The target was a polysaccharide deacetylase family protein from Bacillota, possibly a single domain of it: MEKEAPAGNPAGTAAVRPVFSDAEDGEEEERKKIALSFDDGPHPAYTEQLLDGLKKRGVKASFFVTGEHAALHPDIIRRMSSEGHLIGNHTYTHIQLNGSNREQFKEELLHTNEVIAEITGEEVLYVRPPYGSWDKTLEAELNMFPVLWTVDPLDWCSSSVSDIVRRVVREAEENDIILMHDYYDTGVTAALEIVDELLAEGYTFVTVEEILFD

The starting design was a 69-residue minibinder: RRKTAEEILAEFNDPAFYEALLEAARKVDPEPSRREFRRFVVRKFLPVFELLTSDQLIELIRRIMREYR

Here is the predicted structure of the unmutated complex.
């Protein structure tokens, strides 16, 4: 019997020269970097609203998608990639790694990577494991790096956009990775307000790989 | 015998290492963007350096990316 689970997002484009990256690859900027990330999408309505809002603001984010949602919405995955967002793997059905399901977990990661790579033409390098449950030996086996978070406003269980925004803005510091969920209207609304607030504070929104490795 | 983490990290003090890595990346794409180079580096090191901690791997890759400007 399959459990219902929230789901997450994956990886970037190789086929199209990103319009946004040329201007942002400029020299020698000491910017206050922060990453906004979204688990469990794509959602057929909320994720596109979010992408519209991010594009309007000229910012990039990171999406850890489930394979089942990605397979249902290849146009949204393609859009994430072409608009310069990072796409990561959140398993196929949002399963949690435990002591008895390692092979199923590995199969879900491989399947989700195949779905995303077929759509985008680019290999997926990053995983956000559901509930943070990970086995380090999978990194070399699958060529994947796990990505967690540093700020969690619990947007998935809040009905108050203003409370979500306040929690994130109060806690945010340079190099934080903010966990949100694009599967909820309140999460998407709050995320765009968070972007506006943190841009006003001088933050630059980058992908998680830029936080980790730049 | 397997290399220790310290032995692996010491190999990257050789300036020729960066040049060899850059040459390998250019065989895939002669003029890689910073993003393309980062992805090449991340992909290359995950299977080779499973003995490194996540922090060691992150710092190693950051050091490589600082040279790529």
């Amino acid at each position: 019997m399959e459990k219902e689970a929230p789901a997450g997002n994956p990886a970037g484009t190789a086929a199209v020269r990103p319009v946004f990256s040329d201007a942002e690859d400029g020299e020698e900027e000491e910017r206050k970097k922060i990453a906004l990330s979204f688990d469990d999408g794509p959602h057929p309505a909320y994720t596109e609203q979010l992408l519209d809002g991010l594009k309007k603001r000229g910012v990039k984010a990171s999406f850890f998608v489930t394979g089942e949602h990605a397979a249902l919405h290849p146009d949204i995955i393609r859009r994430m990639s072409s608009e310069g967002h990072l796409i990561g793997n959140h398993t196929y059905t949002h399963i949690q790694l435990n002591g008895s399901n390692r092979e199923q977990f590995k199969e879900e990661l491989l399947h989700t990577n195949e779905v995303i790579a077929e759509i985008t033409g680019e290999e997926v390098l990053y995983v956000r494991p559901p509930y943070g449950s990970w086995d380090k030996t999978l990194e070399a086996e699958l060529n994947m790096f796990p990505v967690l978070w540093t700020v969690d406003p619990l947007d998935w269980c809040s009905s108050s956009v203003s409370d979500i925004v306040r929690r994130v803005v109060r806690e945010a510091e340079e190099n934080d990775i903010i966990l949100m969920h694009d599967y909820y209207d309140t999460g998407v609304t709050a995320a765009l307000e968070i972007v506006d607030e943190l841009l006003a504070e001088g933050y630059t929104f980058v992908t998680v790989e830029e936080i980790l490795f730049d | 015998r397997r290399k220790t983490a310290e032995e692996i990290l010491a190999e990257f003090n050789d300036p020729a290492f960066y040049e060899a890595l850059l040459e390998a990346a250019r065989k895939v794409d002669p003029e890689p963007s910073r993003r393309e180079f980062r992805r090449f580096v991340v992909r290359k090191f995950l299977p080779v350096f499973e003995l490194l901690t996540s922090d060691q791997l992150i710092e190693l890759i950051r050091r490589i990316m600082r040279e790529y400007r």

The site combined a hydrophobic patch (target Leu125, Phe145, Leu212 and Phe213) with acidic side chains (target Glu122, Glu123, Glu209 and Asp214). Binder helices 3 and 4 covered the patch, while arginines on helix 3 paired with the acids. Below, residues numbered above 100 are the target's, and the rest are the binder's unless marked otherwise. All structures and binding changes came from computational prediction, not measurement.

## Candidate 1: Arg38Ile/Ser54Asp

Arg38Ile/Ser54Asp was predicted to be severely damaging. Arg38, on helix 3, had formed salt bridges with Glu209 and Asp214 and rested against Phe213, while Ser54, on helix 4, lay near Glu139. Removing a positive charge and adding a negative one plausibly suited this acidic site poorly, but the candidate could not be placed reliably enough to read its contacts.

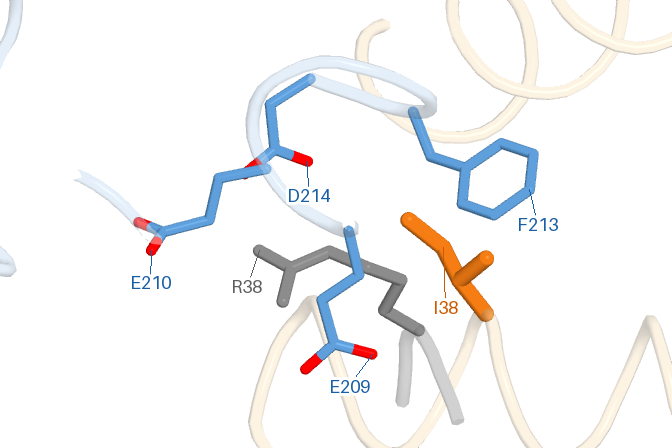
Arg38Ile overlaid on the earlier pose, with the old side chain gray, the new one orange, and target Glu209, Phe213 and Asp214 blue. These views use one predicted model apiece and draw its polar contacts as dashes; the discussion ignores those that don't recur across predictions.

## Candidate 2: Arg34Glu/Glu50Asn/Arg62Ser

Predicted binding was greatly reduced by Arg34Glu/Glu50Asn/Arg62Ser. Glu34 put a like charge beside Asp214, formerly a salt-bridge partner. Ser62, on helix 4, lost the arginine's hydrogen bonds to the Ile211 and Leu212 backbone and its packing against Phe213. Asn50 still touched Ala140, so the other two were likelier culprits, though the pose also moved.

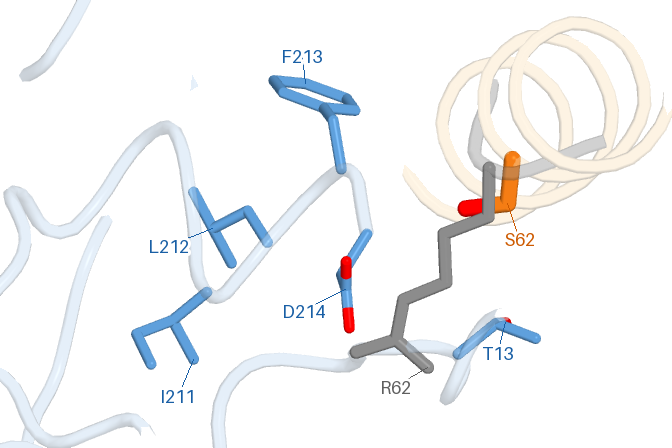
Arg62Ser beside target Ile211, Leu212, Phe213 and Asp214.

## Candidate 3: Ile61Leu/Arg69Asn

Ile61Leu/Arg69Asn was expected to hurt. Leu61 stayed against Phe213, and the terminal Asn69 gained a hydrogen bond to target Glu28. However, the binder shifted, breaking the Arg35 bridge to Glu122 and the Leu46 contact with Asn143, which may have outweighed that gain.

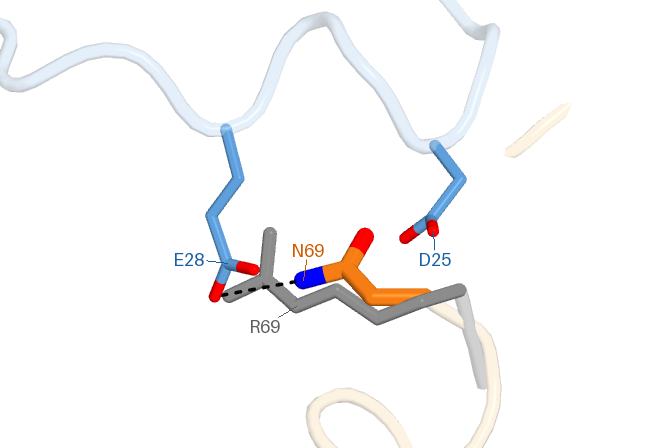
Arg69Asn with target Asp25 and Glu28.

## Candidate 4: Phe49Ala

Phe49Ala was predicted to be advantageous and replaced the start as the running best. The loop phenylalanine had made no consistent target contact, whereas Ala49 hydrogen-bonded to Lys136 through its backbone. Shedding the ring probably let the loop settle against the target.

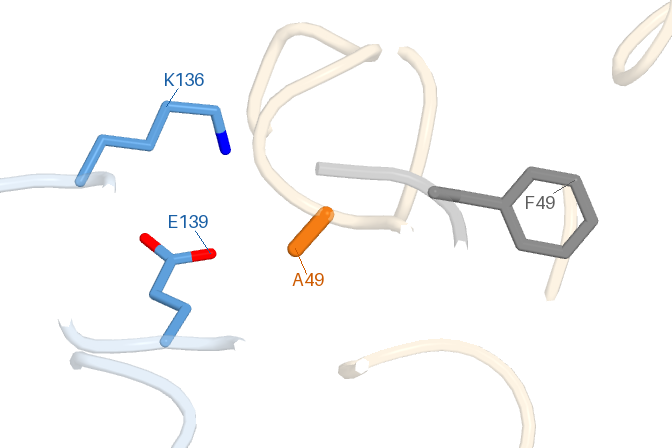
Phe49Ala near target Lys136 and Glu139, with the old binder overlaid on the new pose.

## Candidate 5: Arg38Ile/Leu46Arg

Arg38Ile/Leu46Arg was expected to reduce affinity. Ile38 touched Glu209 and Asp214 but could not pair with their charges. On the same helix, Arg46 gained a bridge to Glu123 but gave up the leucine's packing against Met144 and Phe145. The pose moved, and the new charge pair apparently did not cover the losses.

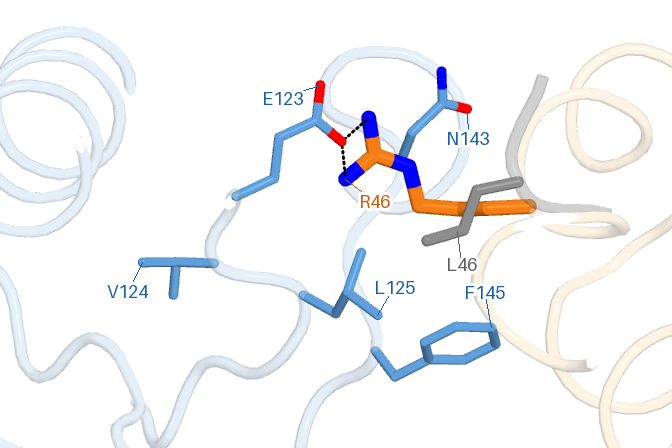
Leu46Arg among target Glu123, Asn143 and Phe145, with the old binder overlaid on the new pose.

## Candidate 6: Val41Ala/Glu50Pro/Ser54Asn

With Val41Ala/Glu50Pro/Ser54Asn, predicted binding improved, and all three were carried forward. Where Ser54 had only grazed Lys136 and Glu139, the longer Asn54 hydrogen-bonded to both and lay against Phe145. Pro50 exchanged marginal contacts for packing against Ala140 and may have stiffened the loop. Position 41 remained off the interface. No replacement was tested alone, so the credit could not be divided.

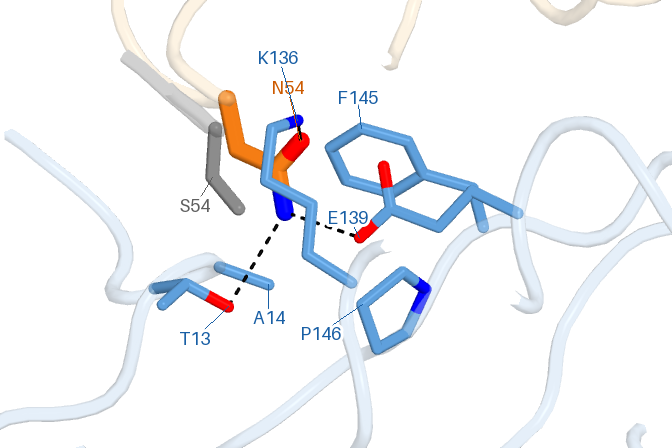
Ser54Asn with target Lys136, Glu139 and Phe145.

## Candidate 7: Ile61Val

Ile61Val was predicted to be tolerated, leaving the running best in place. Valine, one carbon smaller, still reached Phe213 from helix 4, suggesting that the extra carbon contributed little.

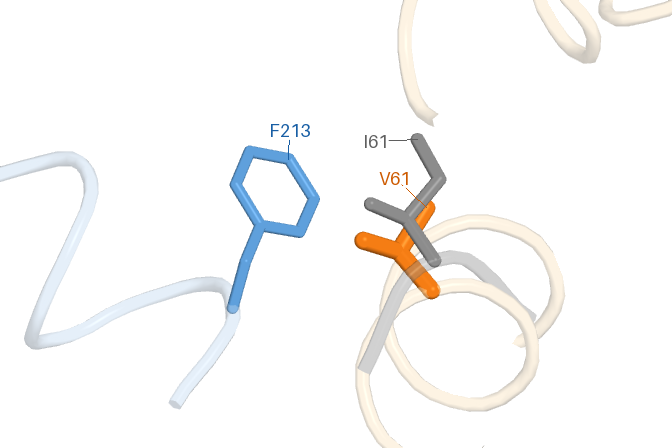
Ile61Val beside target Phe213.

## Candidate 8: Leu57Ile/Ile61Val

Leu57Ile/Ile61Val was expected to enhance affinity and became the running best. These helix 4 positions kept their respective partners, Phe145 and Phe213, while Arg39 gained a bridge to Glu209 and Asn54 packed against Lys136. Since Ile61Val alone had been neutral, the gain pointed to Ile57, at least alongside Val61, perhaps because its branching fitted the patch better.

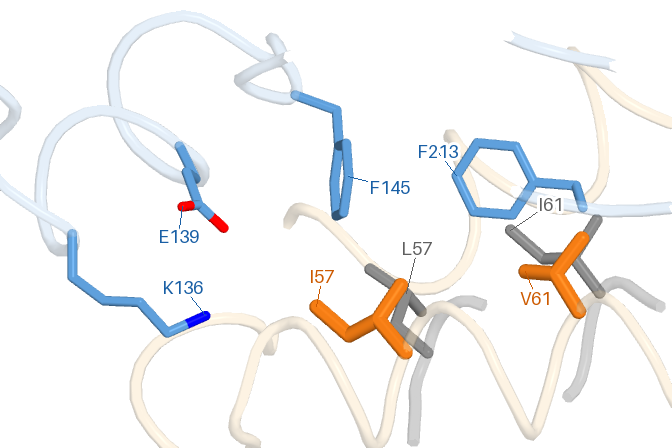
Leu57Ile/Ile61Val with target Lys136, Glu139, Phe145 and Phe213.

## Candidate 9: Arg43Lys/Ile64Leu

Arg43Lys/Ile64Leu left predicted binding essentially unchanged and was not kept. On helix 3, lysine preserved the arginine's bridge to Glu123 and its contact with Leu125, as another long, positive side chain might. Neither residue at 64 engaged the target.

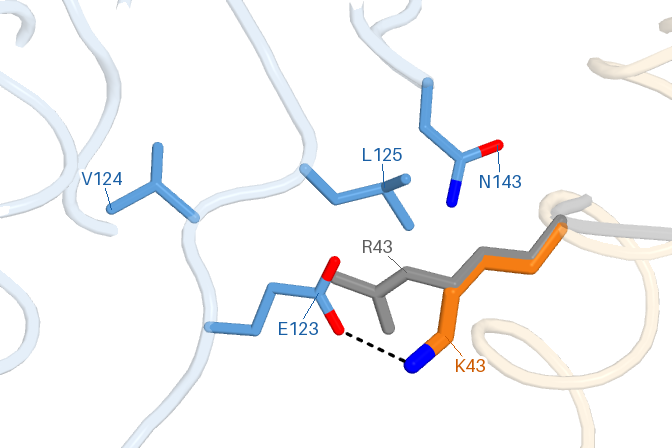
Arg43Lys beside target Glu123 and Leu125.

## Candidate 10: Leu46Ile/Ala49Gly

Leu46Ile/Ala49Gly was predicted to be damaging. Ile46 touched Glu139 instead of Phe145, while Gly49 kept the backbone bond to Lys136 but lost alanine's packing against Glu139. The binder shifted, and Pro50 left Ala140. Altered branching at 46, a floppier loop, or both could have been responsible.

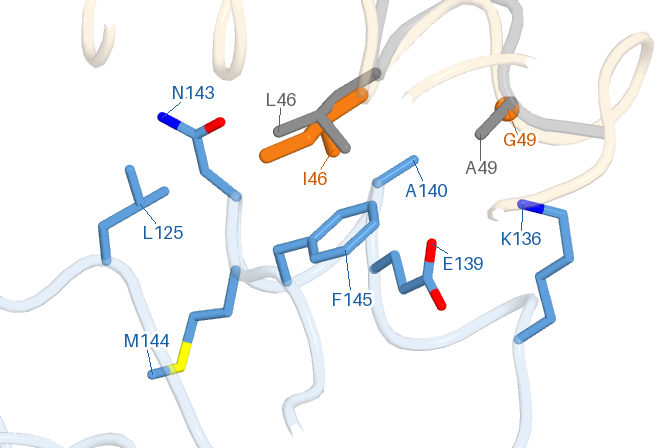
Leu46Ile/Ala49Gly near target Lys136, Glu139 and Phe145, with the old binder overlaid on the new pose.

## Candidate 11: Val28Gln/Arg43Lys

Val28Gln/Arg43Lys was expected to make little difference, and the running best stood. Position 28, on helix 2, had no lasting target contact before or after, and Lys43 again held Glu123 and Leu125.

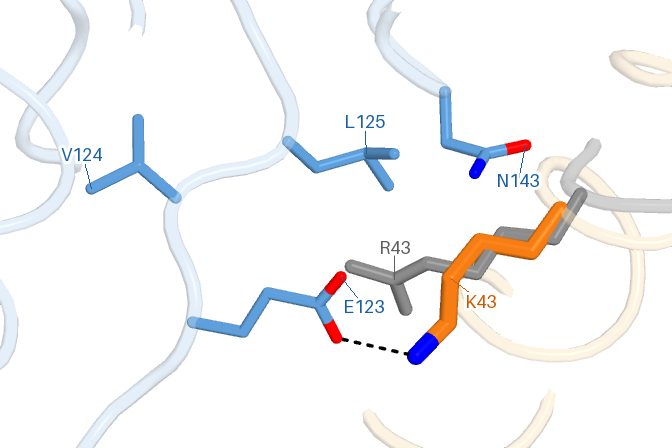
Arg43Lys with target Glu123, Val124, Leu125 and Asn143.

## Candidate 12: Arg34Ile/Leu52Phe

Predicted binding was about the same with Arg34Ile/Leu52Phe, which was not adopted. In a shifted pose, Ile34 touched target Lys3 in place of the arginine's bridge to Asp214, suggesting that this bridge was dispensable. Loop residue 52 bonded to Lys136 through its backbone with either side chain.

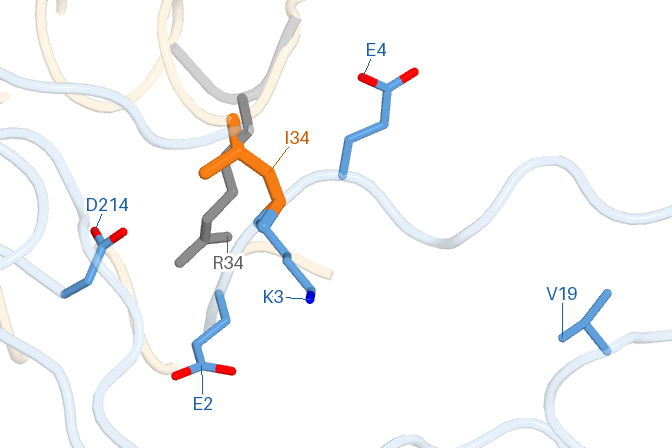
Arg34Ile with target Lys3 and Asp214.

## Candidate 13: Arg1Met/Arg43Lys

Arg1Met/Arg43Lys was predicted to be tolerated but was not carried forward. The first residue stayed off the interface, and Lys43 retained the arginine's partners. As in the earlier Lys43 candidates, Arg39 lost its bridge to Glu209 at no evident cost.

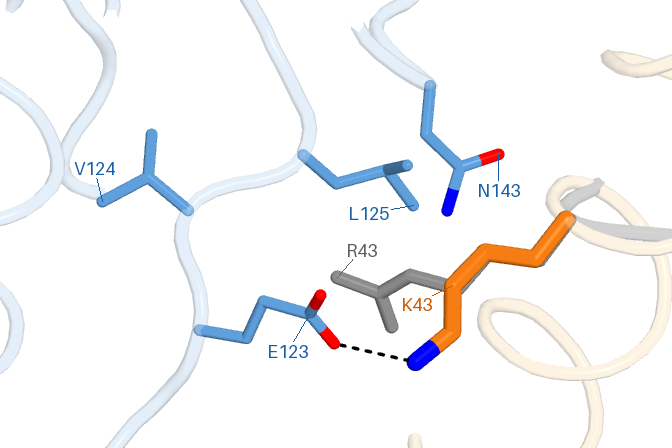
Arg43Lys near target Glu123, Leu125 and Asn143.

## Candidate 14: Asn54Ser/Met65Ile

Asn54Ser/Met65Ile was expected to hurt. Returning to serine removed the hydrogen bonds to Lys136 and Glu139 and loosened the contact with Phe145. Residue 65, on helix 4, only brushed Phe213 and Asp214 in either form, making the lost amide the likelier cause.

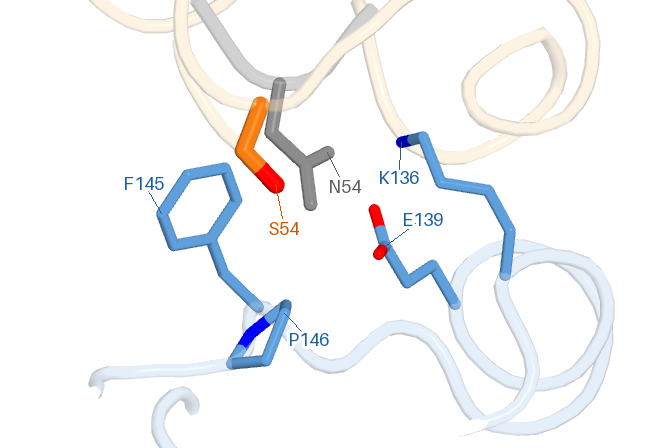
Asn54Ser with target Lys136, Glu139, Phe145 and Pro146.

## Candidate 15: Ala49Gln/Ile58Tyr

Predicted binding was sharply reduced by Ala49Gln/Ile58Tyr. Gln49 lost the backbone bond to Lys136, and Tyr58, on helix 4, kept Phe145 and Phe213 but lost Leu212. The larger side chains may have forced the accompanying shift, in which Arg34 and Arg35 lost their salt bridges.

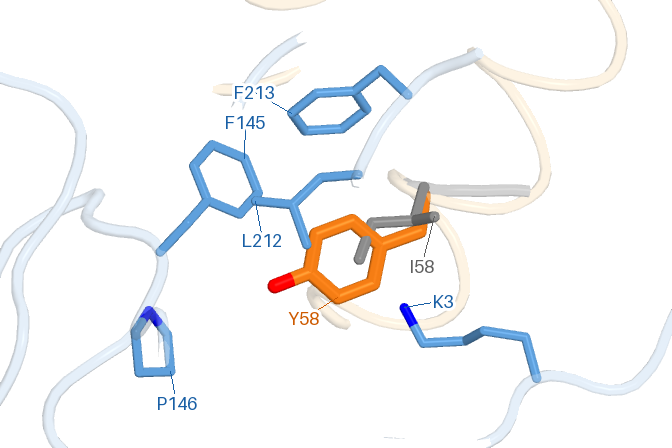
Ile58Tyr among target Phe145, Leu212 and Phe213, with the old binder overlaid on the new pose.

## What the predictions favored

The overall best was candidate 8, carrying Val41Ala/Phe49Ala/Glu50Pro/Ser54Asn/Leu57Ile/Ile61Val. Its interface was confidently modelled, and its predicted binding was greatly improved over the start.

Its sequence was: RRKTAEEILAEFNDPAFYEALLEAARKVDPEPSRREFRRFAVRKFLPVAPLLTNDQIIELVRRIMREYR

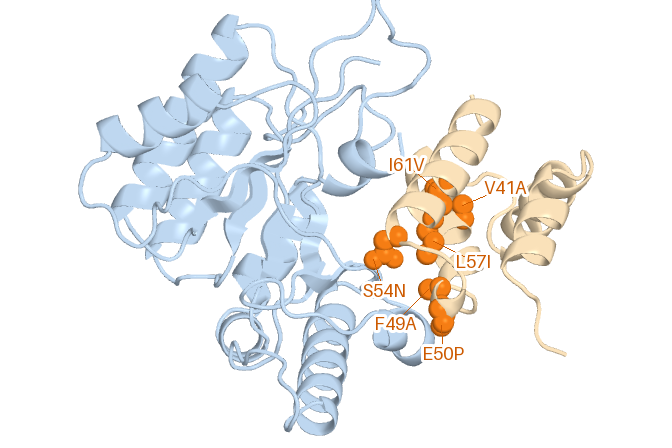
The final complex, with the target pale blue, the binder pale orange, and side chains differing from the start as orange spheres.

The predictions favored aliphatic side chains over the hydrophobic patch: Val42, Leu46, Ile57, Ile58 and Val61. Around them, Arg35, Arg38 and Arg39 paired with target acids, arginine or lysine served at 43, and Arg62 held the backbone of Ile211 and Leu212. Near Lys136, Glu139 and Ala140, the preferred arrangement was a compact Ala49–Pro50 loop followed by a hydrogen-bonding Asn54.

The warnings were less certain, because each came from combined replacements. The predictions argued against acids at 34 or 54, losing arginine at 38 or 62, replacing Leu46, shortening Asn54, leucine at 61, glycine or a large residue at 49, and a bulky aromatic at 58.